Side-chain edits in a minibinder against RusA

The target was the Holliday junction resolvase RusA, a prophage-encoded endonuclease from Caulobacteraceae: MEGLAFTIPGDPRGKGRPRATTIGGHARMFTDAKTATYENLVKLAAVHALAGRPPLDEPLSVRVAVRMVPAASHSAKKRAAMLDGAIAPTKLPDLDNVVKAVLDGCNKVAFRDDALIVRLSAAKRYAETPGVDVIIEPIRRAS

The starting design was a 72-residue minibinder: MVEVKIKNGRISLKTDGGRIFDMSLEDFIPFFKEHLLPSDGYEFDIPDDLEQITEYFRLNYAIYGKVIVEVD

Modelled complex:
């Protein structure tokens, strides 16, 4: 079974705490996007990348690469150091929260169950364009 | 910017970074109801599926800038 690769464009977002709201249904319809919306974008990217295949259903390795853009206010020297990896991103969103949002979006869509993930790696880096790159591959064992 | 097009029995979504998905509307409706709509924890009181889908994208994707929904 072949693996799956896709990109979620835009600024990475992390899993936030759920909000309980008592605002009437009218106010709910005008609410801006939430963490759940980012997870839904992950689902859409995953289902498109599947191209009609069913969710993956075997032991998996998942790699998540988070791309953050340096602020425009930085000097050219600092920006170059950020882009070549000498300066790592240590600001929000937290890497683990982005991974959780990606995996929650993938669950039941890219793969049948997140219990299938037996290897997970993730990194956050500066890059020219924002986004999250996801690679999901079956783990093959020598017998 | 997010642009959603529903034309000729298909739905697609495009951002400034490119097209995210393109699939038949027939396949999308059950996927939407199963995976996208419940993730908000809120059900829209809109009985028409197409109207519900367009309102979903208009309300929830503003974080990507202007949202344009085109229906033929």
């Amino acid at each position: 079974m072949e693996g799956l690769a896709f990109t979620i464009p835009g600024d990475p977002r992390g899993k936030g705490r759920p909000r309980a709201t008592t605002i009437g249904g009218h106010a709910r319809m005008f609410t801006d996007a939430k963490t759940a919306t980012y997870e839904n974008l992950v689902k859409l990217a995953a289902v498109h990348a599947l191209a009609g295949r069913p969710p993956l259903d075997e032991p998996l390795s998942v790699r998540v690469a988070v791309r953050m853009v340096p602020a425009a206010s930085h000097s050219a020297k600092k920006r170059a150091a950020m882009l070549d990896g000498a300066i790592a991103p240590t600001k929000l969103p937290d890497l683990d929260n982005v991974v959780k949002a990606v995996l929650d979006g993938c669950n039941k869509v890219a793969f049948r169950d997140d219990a299938l993930i037996v290897r997970l790696s993730a990194a956050k880096r500066y890059a020219e364009t924002p986004g999250v790159d996801v690679i999901i591959e079956p783990i093959r064992r020598a017998s | 910017m997010v642009e959603v097009k529903i034309k000729n029995g298909r739905i697609s979504l495009k951002t400034d970074g490119g097209r995210i998905f393109d699939m038949s509307l027939e396949d999308f409706i059950p996927f939407f109801k199963e995976h996208l709509l419940p993730s908000d924890g809120y059900e829209f009181d809109i009985p028409d599926d197409l109207e519900q889908i367009t309102e979903y994208f208009r309300l929830n994707y503003a974080i990507y800038g202007k949202v344009i929904v085109e229906v033929d």

The site centred on a target helix running from about Lys34 to His48, flanked by loops bearing Pro9, Lys108 and Val109. The binder's third strand lay against target Leu41, Leu44, Val47 and His48, while its two helices extended the interface over target Thr37, Asn40 and Lys43. Every structure and binding effect described here, however plausible, was computed rather than measured.

1. Asp22→Ser/Tyr42→Gln seemed to leave predicted affinity about intact, and the starting design remained the running best. Binder position 22 hydrogen-bonded to target His48 through its backbone, which serine could do as readily as aspartate. In a binder loop, Tyr42 had grazed target Arg28, whereas Gln42 found no lasting partner. The pose also shifted.

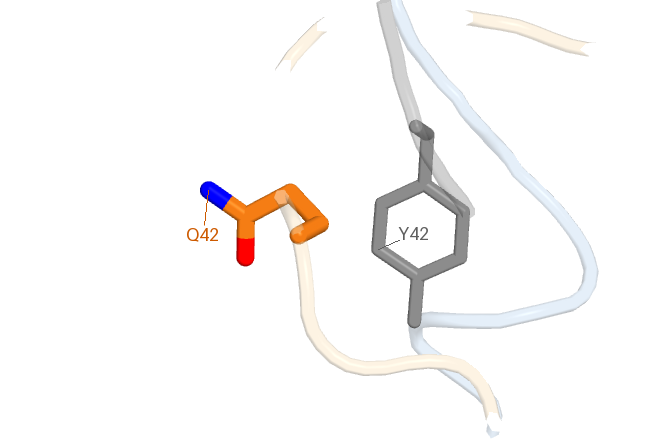
Tyr42→Gln, with the old binder laid onto the new pose, the old side chain gray and the new orange; target residues, blue in other close-ups, are too distant to appear. Dashes in these pictures mark polar contacts in a single prediction; the text follows the consensus of the predictions, so the two can differ.

2. Were the binder to take on Asp22→Glu/Asn60→Glu, the predicted result would be a large loss of binding, so neither edit was kept. The original residues had made backbone hydrogen bonds to target His48 and Thr37, respectively. The variant could not be placed reliably on the target, leaving no new contacts to interpret.

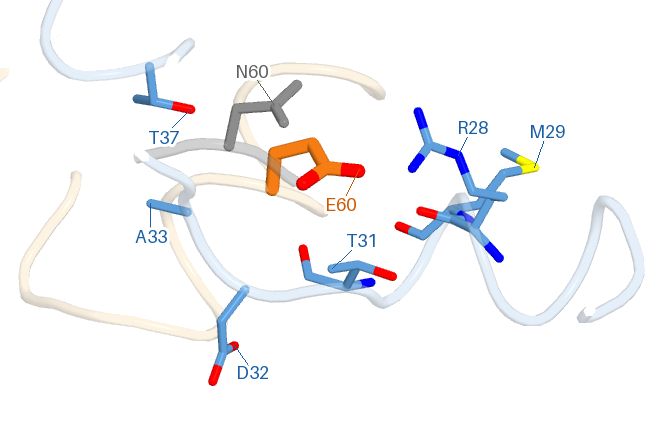
Asn60→Glu, with the variant laid onto the earlier pose, near target Arg28, Met29, Thr31, Asp32, Ala33 and Thr37.

3. With Ser39→Asn, the binder ranked above the running best in predicted binding, and the edit was carried forward. This loop serine had hydrogen-bonded to target Asn40. Asparagine kept that bond, packed against the same residue, and added hydrogen bonds to target Glu39 and the backbone of Ala36. Its longer amide side chain, both donor and acceptor, probably suited this polar end of the target helix.

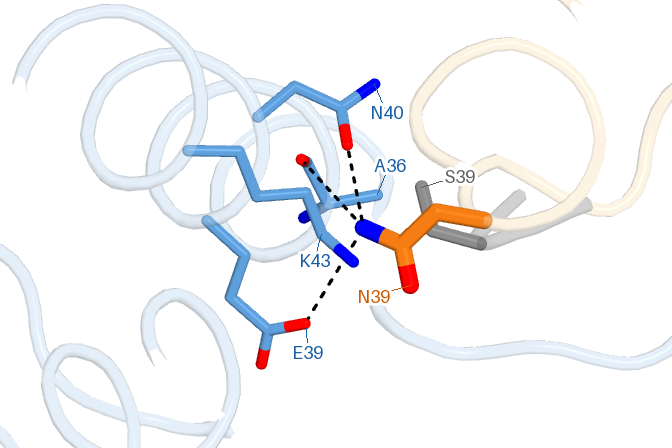
Ser39→Asn beside target Ala36, Glu39, Asn40 and Lys43.

4. Thr15→Leu/Asp22→Ser rendered the binder more potent in the predictions, and both edits entered the running best. Binder Thr15, on the second strand, had brushed target Pro9; leucine lightly touched target Leu41 as well. Binder Ser22 preserved the backbone bond to target His48. A better hydrophobic match at position 15 was a plausible cause, although neither edit was tested alone.

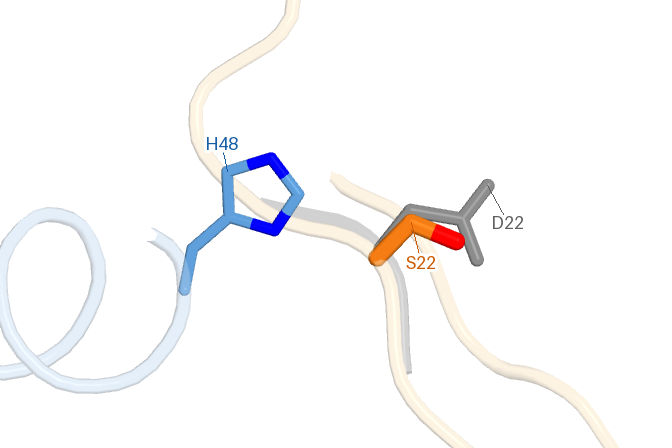
Asp22→Ser beside target His48.

5. Arg19→Leu, when compared with the running best, produced tighter modelled binding and was retained. Arginine had made no persistent contact, while leucine just reached target His48. Elsewhere, binder Asn39 regained a hydrogen bond to target Glu39 but stopped packing against target Asn40, and binder Asp40 lost its bond to that asparagine. These mixed changes did not clearly explain the gain.

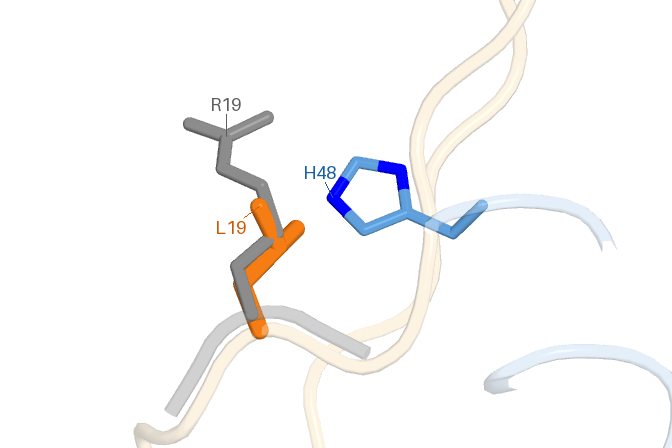
Arg19→Leu beside target His48.

6. The binder with Ile20→Val was predicted to be a hit comparable to the running best, which stayed unchanged. Isoleucine had rested against target Pro9, Leu41 and Leu44; valine met these and Ala45 too. Both side chains are hydrophobic and beta-branched, and the patch apparently accepted either.

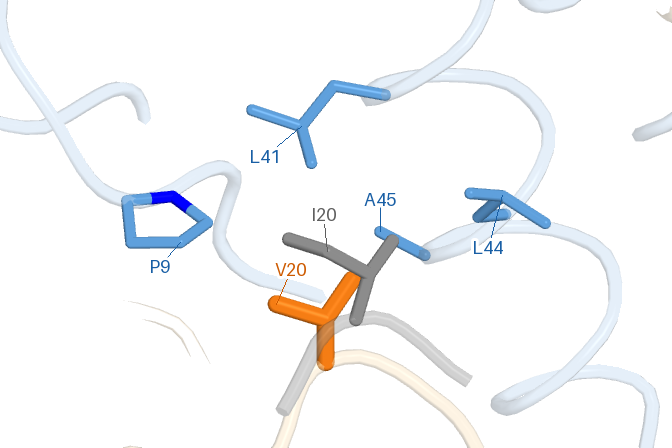
Ile20→Val against target Pro9, Leu41, Leu44 and Ala45.

7. Leu15→Phe/Phe21→His/Phe31→Ser/Tyr61→Phe seemed to diminish predicted affinity sharply and was discarded. No dependable pose emerged. Binder Phe21 had covered target Leu44 and His48, and binder Phe31 had lain against target Lys43, Val47 and Val109. Making both polar may have removed important hydrophobic packing, but their effects could not be separated from those of the other edits.

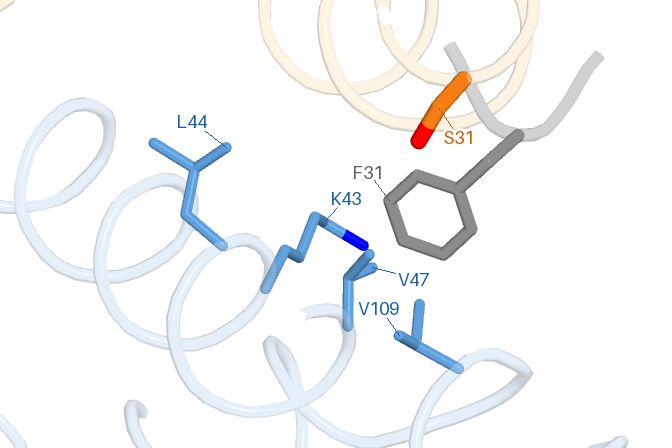
Phe31→Ser with target Lys43, Leu44, Val47 and Val109.

8. Were the binder to adopt Tyr56→Trp, a large loss of binding would be expected, so tyrosine stayed. From the binder's second helix, it had hydrogen-bonded to target Asn40, whereas tryptophan only packed there. The backbone bond from binder Leu36 to target Asn40 also disappeared, as did the bond from binder Asn39 to target Glu39. The bulkier ring, lacking a hydroxyl, probably disturbed this polar network, and new bonds to target Thr37 did not compensate.

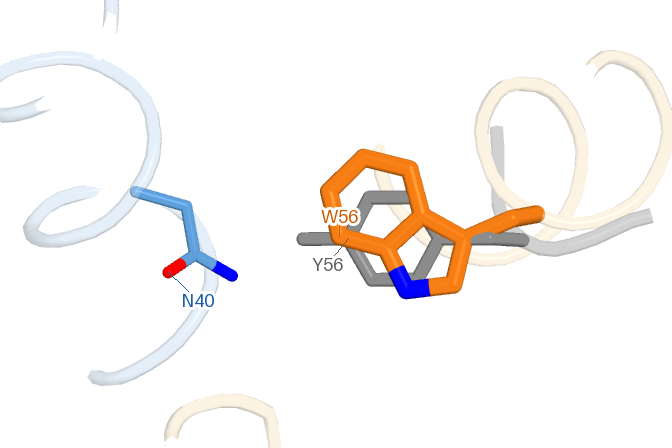
Tyr56→Trp beside target Asn40.

9. With Ile20→Phe, the binder ranked far below the running best in computed binding, and the edit was dropped. Phenylalanine touched the same target residues, Pro9, Leu41 and Leu44, and contacts were even gained elsewhere, so the contacts alone did not explain the loss. Given that valine had been tolerated, the ring may have been too large or poorly shaped for this position.

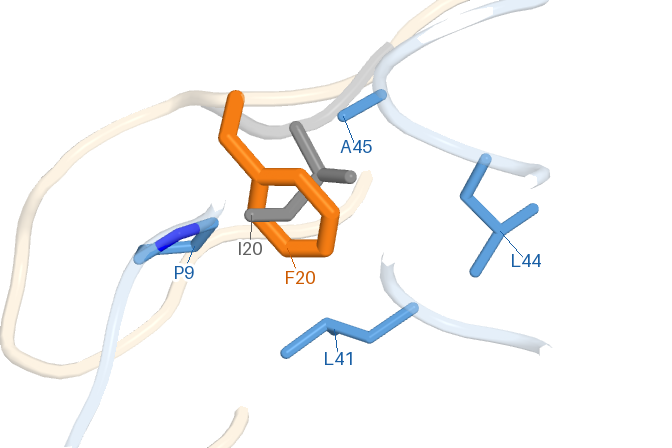
Ile20→Phe against target Pro9, Leu41, Leu44 and Ala45.

10. Met23→His/Phe31→Val/Phe57→Arg/Tyr61→Leu was predicted to render the binder far less potent and was set aside. The original side chains had together packed along target Thr37, Lys43, Leu44, Val47 and Val109, and the variant's placement was uncertain. Shrinking some while putting polar or charged groups beside target Val47 and Leu44 plausibly spoiled the fit, though no single edit could be blamed.

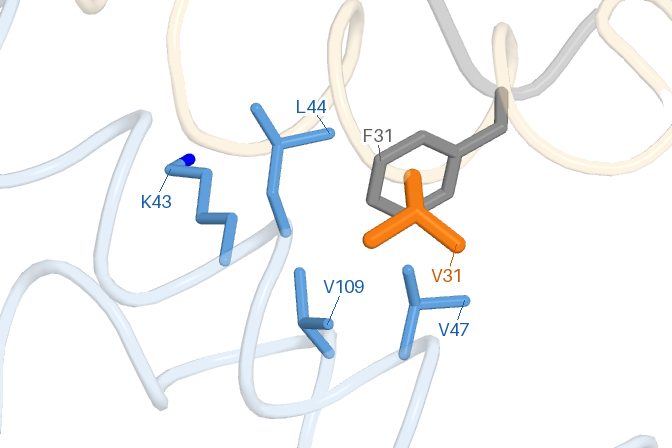
Phe31→Val, with the variant laid onto the earlier pose, near target Lys43, Leu44, Val47 and Val109.

11. Leu19→Ser/Asn39→Thr produced much looser modelled binding than the running best and was not kept. Neither new residue held a consistent contact. Binder position 19 lost its light touch on target His48, and position 39 lost its hydrogen bonds to target Ala36, Glu39 and Asn40. Threonine probably lacked the amide's reach, but both edits removed earlier improvements and either could have contributed.

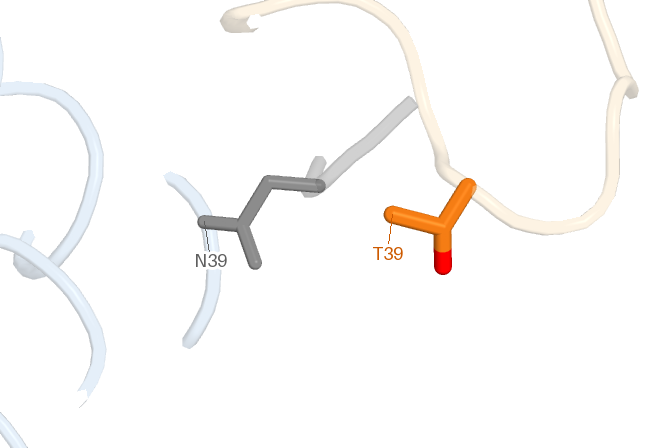
Asn39→Thr, with the old binder laid onto the new pose and no target residue near enough to draw.

12. The binder with Phe57→Val/Ile63→Ser was a much weaker predicted hit, and the running best stood. Valine no longer reached target Leu44. Binder Ile63 had packed against target Lys34 and Thr37, whereas serine only skimmed target Arg13 and Lys34. The pose moved, and binder Asn39 lost its bond to the backbone of target Ala36. One or both of the larger hydrophobic residues may have helped seat the binder.

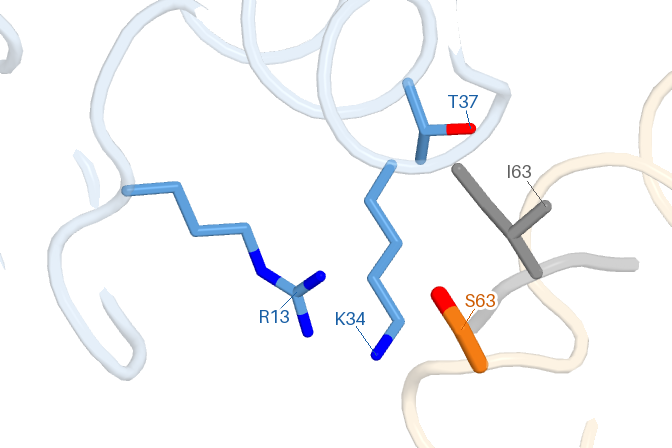
Ile63→Ser near target Arg13, Lys34 and Thr37.

13. Tyr56→Leu/Asn60→His appeared to reduce computed affinity greatly and was rejected. Binder Asn60 had only brushed target Thr37 in the running best; histidine packed against target Ala36 and Thr37 and hydrogen-bonded to Thr37 and Asn40. However, binder Leu56 lost contact with target Asn40, and binder Leu36 and Asn39 lost hydrogen bonds. As in step 8, replacing Tyr56 coincided with a damaged polar network, although histidine may have shared responsibility.

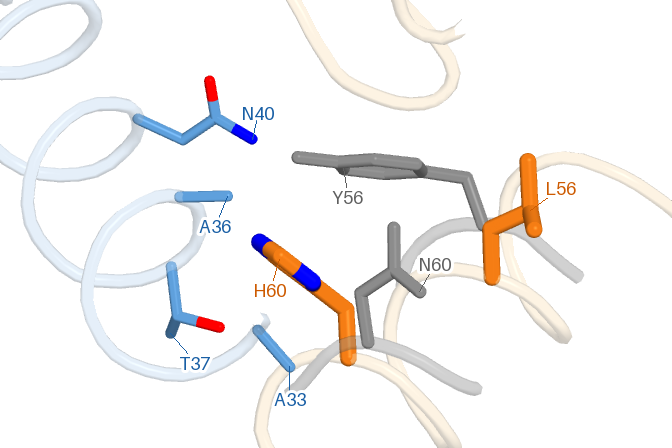
Tyr56→Leu/Asn60→His with target Ala33, Ala36, Thr37 and Asn40.

14. Were the binder to take on Asn60→Glu alone, the predicted result would be a severe loss of binding, so asparagine remained. Glutamate turned a glancing contact with target Thr37 into packing and hydrogen bonds, while binder Phe57 came away from target Leu44. The contacts offered no clear explanation, but partly burying a charge can cost more than new bonds repay. This edit might also have accounted for the loss in step 2.

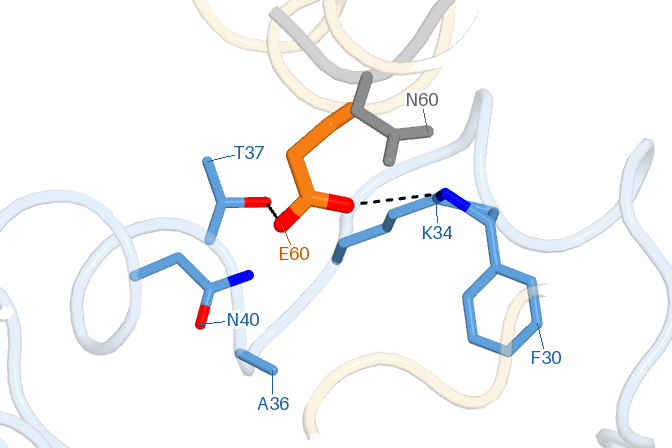
Asn60→Glu among target Phe30, Lys34, Ala36, Thr37 and Asn40.

15. With Ile20→Phe/Asn39→Ser, predicted binding fell far below that of the running best, and both edits were dropped. Binder Phe20 again met target Pro9, Leu41 and Leu44. Serine gave up asparagine's hydrogen bonds for faint contact with target Ala36 and Asn40, and binder Ile63 stopped packing against target Thr37. The result agreed with steps 3 and 9, where each of these residues had been the poorer choice.

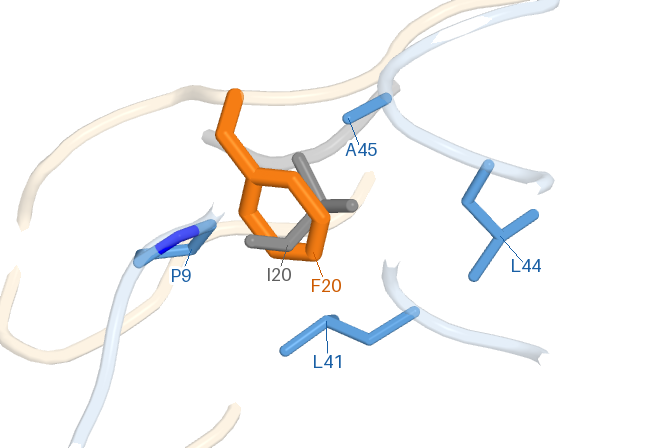
Ile20→Phe beside target Pro9, Leu41, Leu44 and Ala45.

16. The binder with Asp40→Ser was a comparable hit in the predictions, so the running best kept aspartate. This loop residue traded packing against target Ala36 for a light touch on target Asn40, and binder Asn60 gained a backbone bond to target Thr37. The negative charge seemed dispensable.

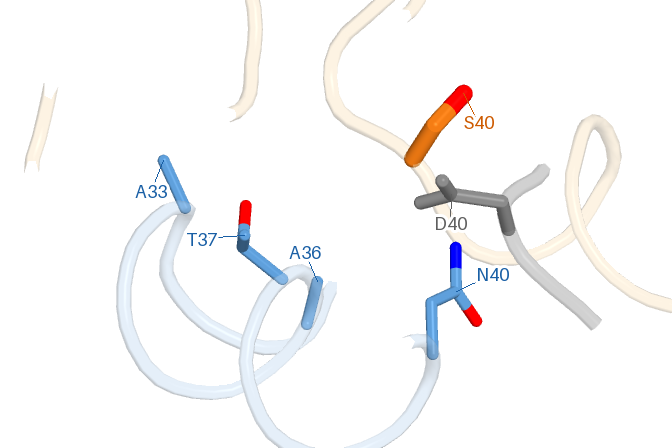
Asp40→Ser near target Ala33, Ala36, Thr37 and Asn40.

17. Leu13→Met/Gly18→Ile/Ile20→Val/Asp40→Ser produced tighter predicted binding, and all four edits were carried forward. Binder Gly18 had lacked a stable contact, whereas isoleucine packed against target Pro9. Methionine, like leucine before it, only grazed target Leu41 and Leu44, and valine preserved the packing at position 20. Binder Asn60 gained its backbone bond to target Thr37, while binder Phe57 ceased packing against target Leu44. Since the edits at 20 and 40 had each been neutral alone, the added hydrophobic surface at 18 was an attractive but unproven explanation.

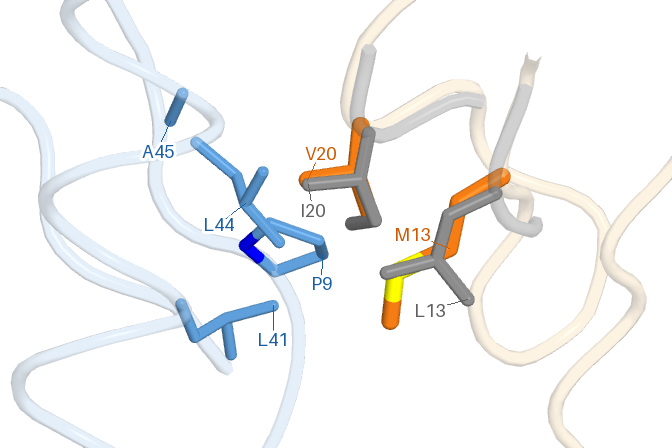
Leu13→Met/Ile20→Val with target Pro9, Leu41, Leu44 and Ala45.

18. The binder with Tyr61→Phe was modelled as a hit on a par with the running best, and tyrosine was retained. Phenylalanine kept the packing against target Thr37 and extended it to Leu41 and Leu44. The hydroxyl therefore appeared unnecessary, and the extra contacts brought no evident benefit.

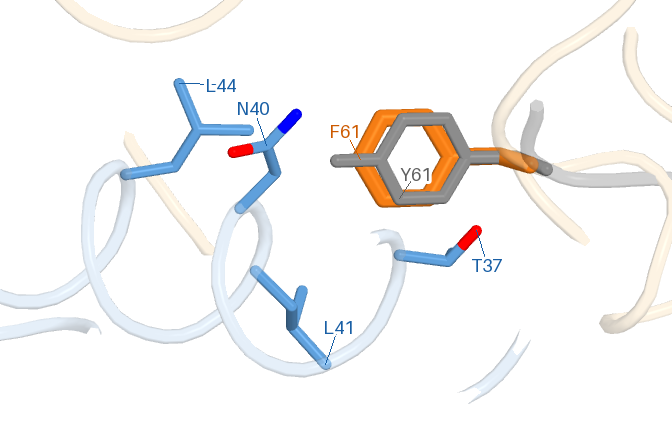
Tyr61→Phe with target Thr37, Asn40, Leu41 and Leu44.

The best design overall came from step 17 and ranked far above the start in predicted binding: MVEVKIKNGRISMKLDGILVFSMSLEDFIPFFKEHLLPNSGYEFDIPDDLEQITEYFRLNYAIYGKVIVEVD

It carried Leu13→Met/Thr15→Leu/Gly18→Ile/Arg19→Leu/Ile20→Val/Asp22→Ser/Ser39→Asn/Asp40→Ser, and its interface was predicted with confidence.

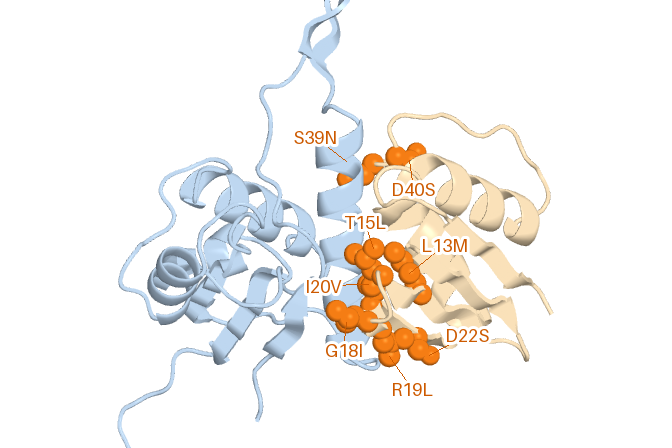
The whole final complex, with the target pale blue, the binder pale orange and side chains that differ from the start as orange spheres.

Against this target, the predictions favored hydrophobic packing alongside a precise polar network. Around target Pro9, Leu41 and Leu44, the preferred binder had aliphatic side chains at 15 and 18 and valine or isoleucine at 20. Binder Phe21, Met23, Phe31, His35 and Leu36 covered the surface around target Lys43, Leu44, Val47 and Val109, though none was tested singly. Near target His48, leucine was preferred to arginine at binder position 19, while position 22 bonded through its backbone.

Around target Asn40, the predictions favored the amide of binder Asn39 and the hydroxyl of Tyr56. Beside target Thr37, they supported keeping binder Asn60, either tyrosine or phenylalanine at 61 and, less certainly, Ile63. They argued against phenylalanine at 20, tryptophan at 56, glutamate at 60, small hydroxyl residues at 39, and making several packing residues smaller or polar at once. Extra contacts alone were a poor guide to predicted binding, particularly when the hydrogen bonds around target Asn40 were lost in exchange.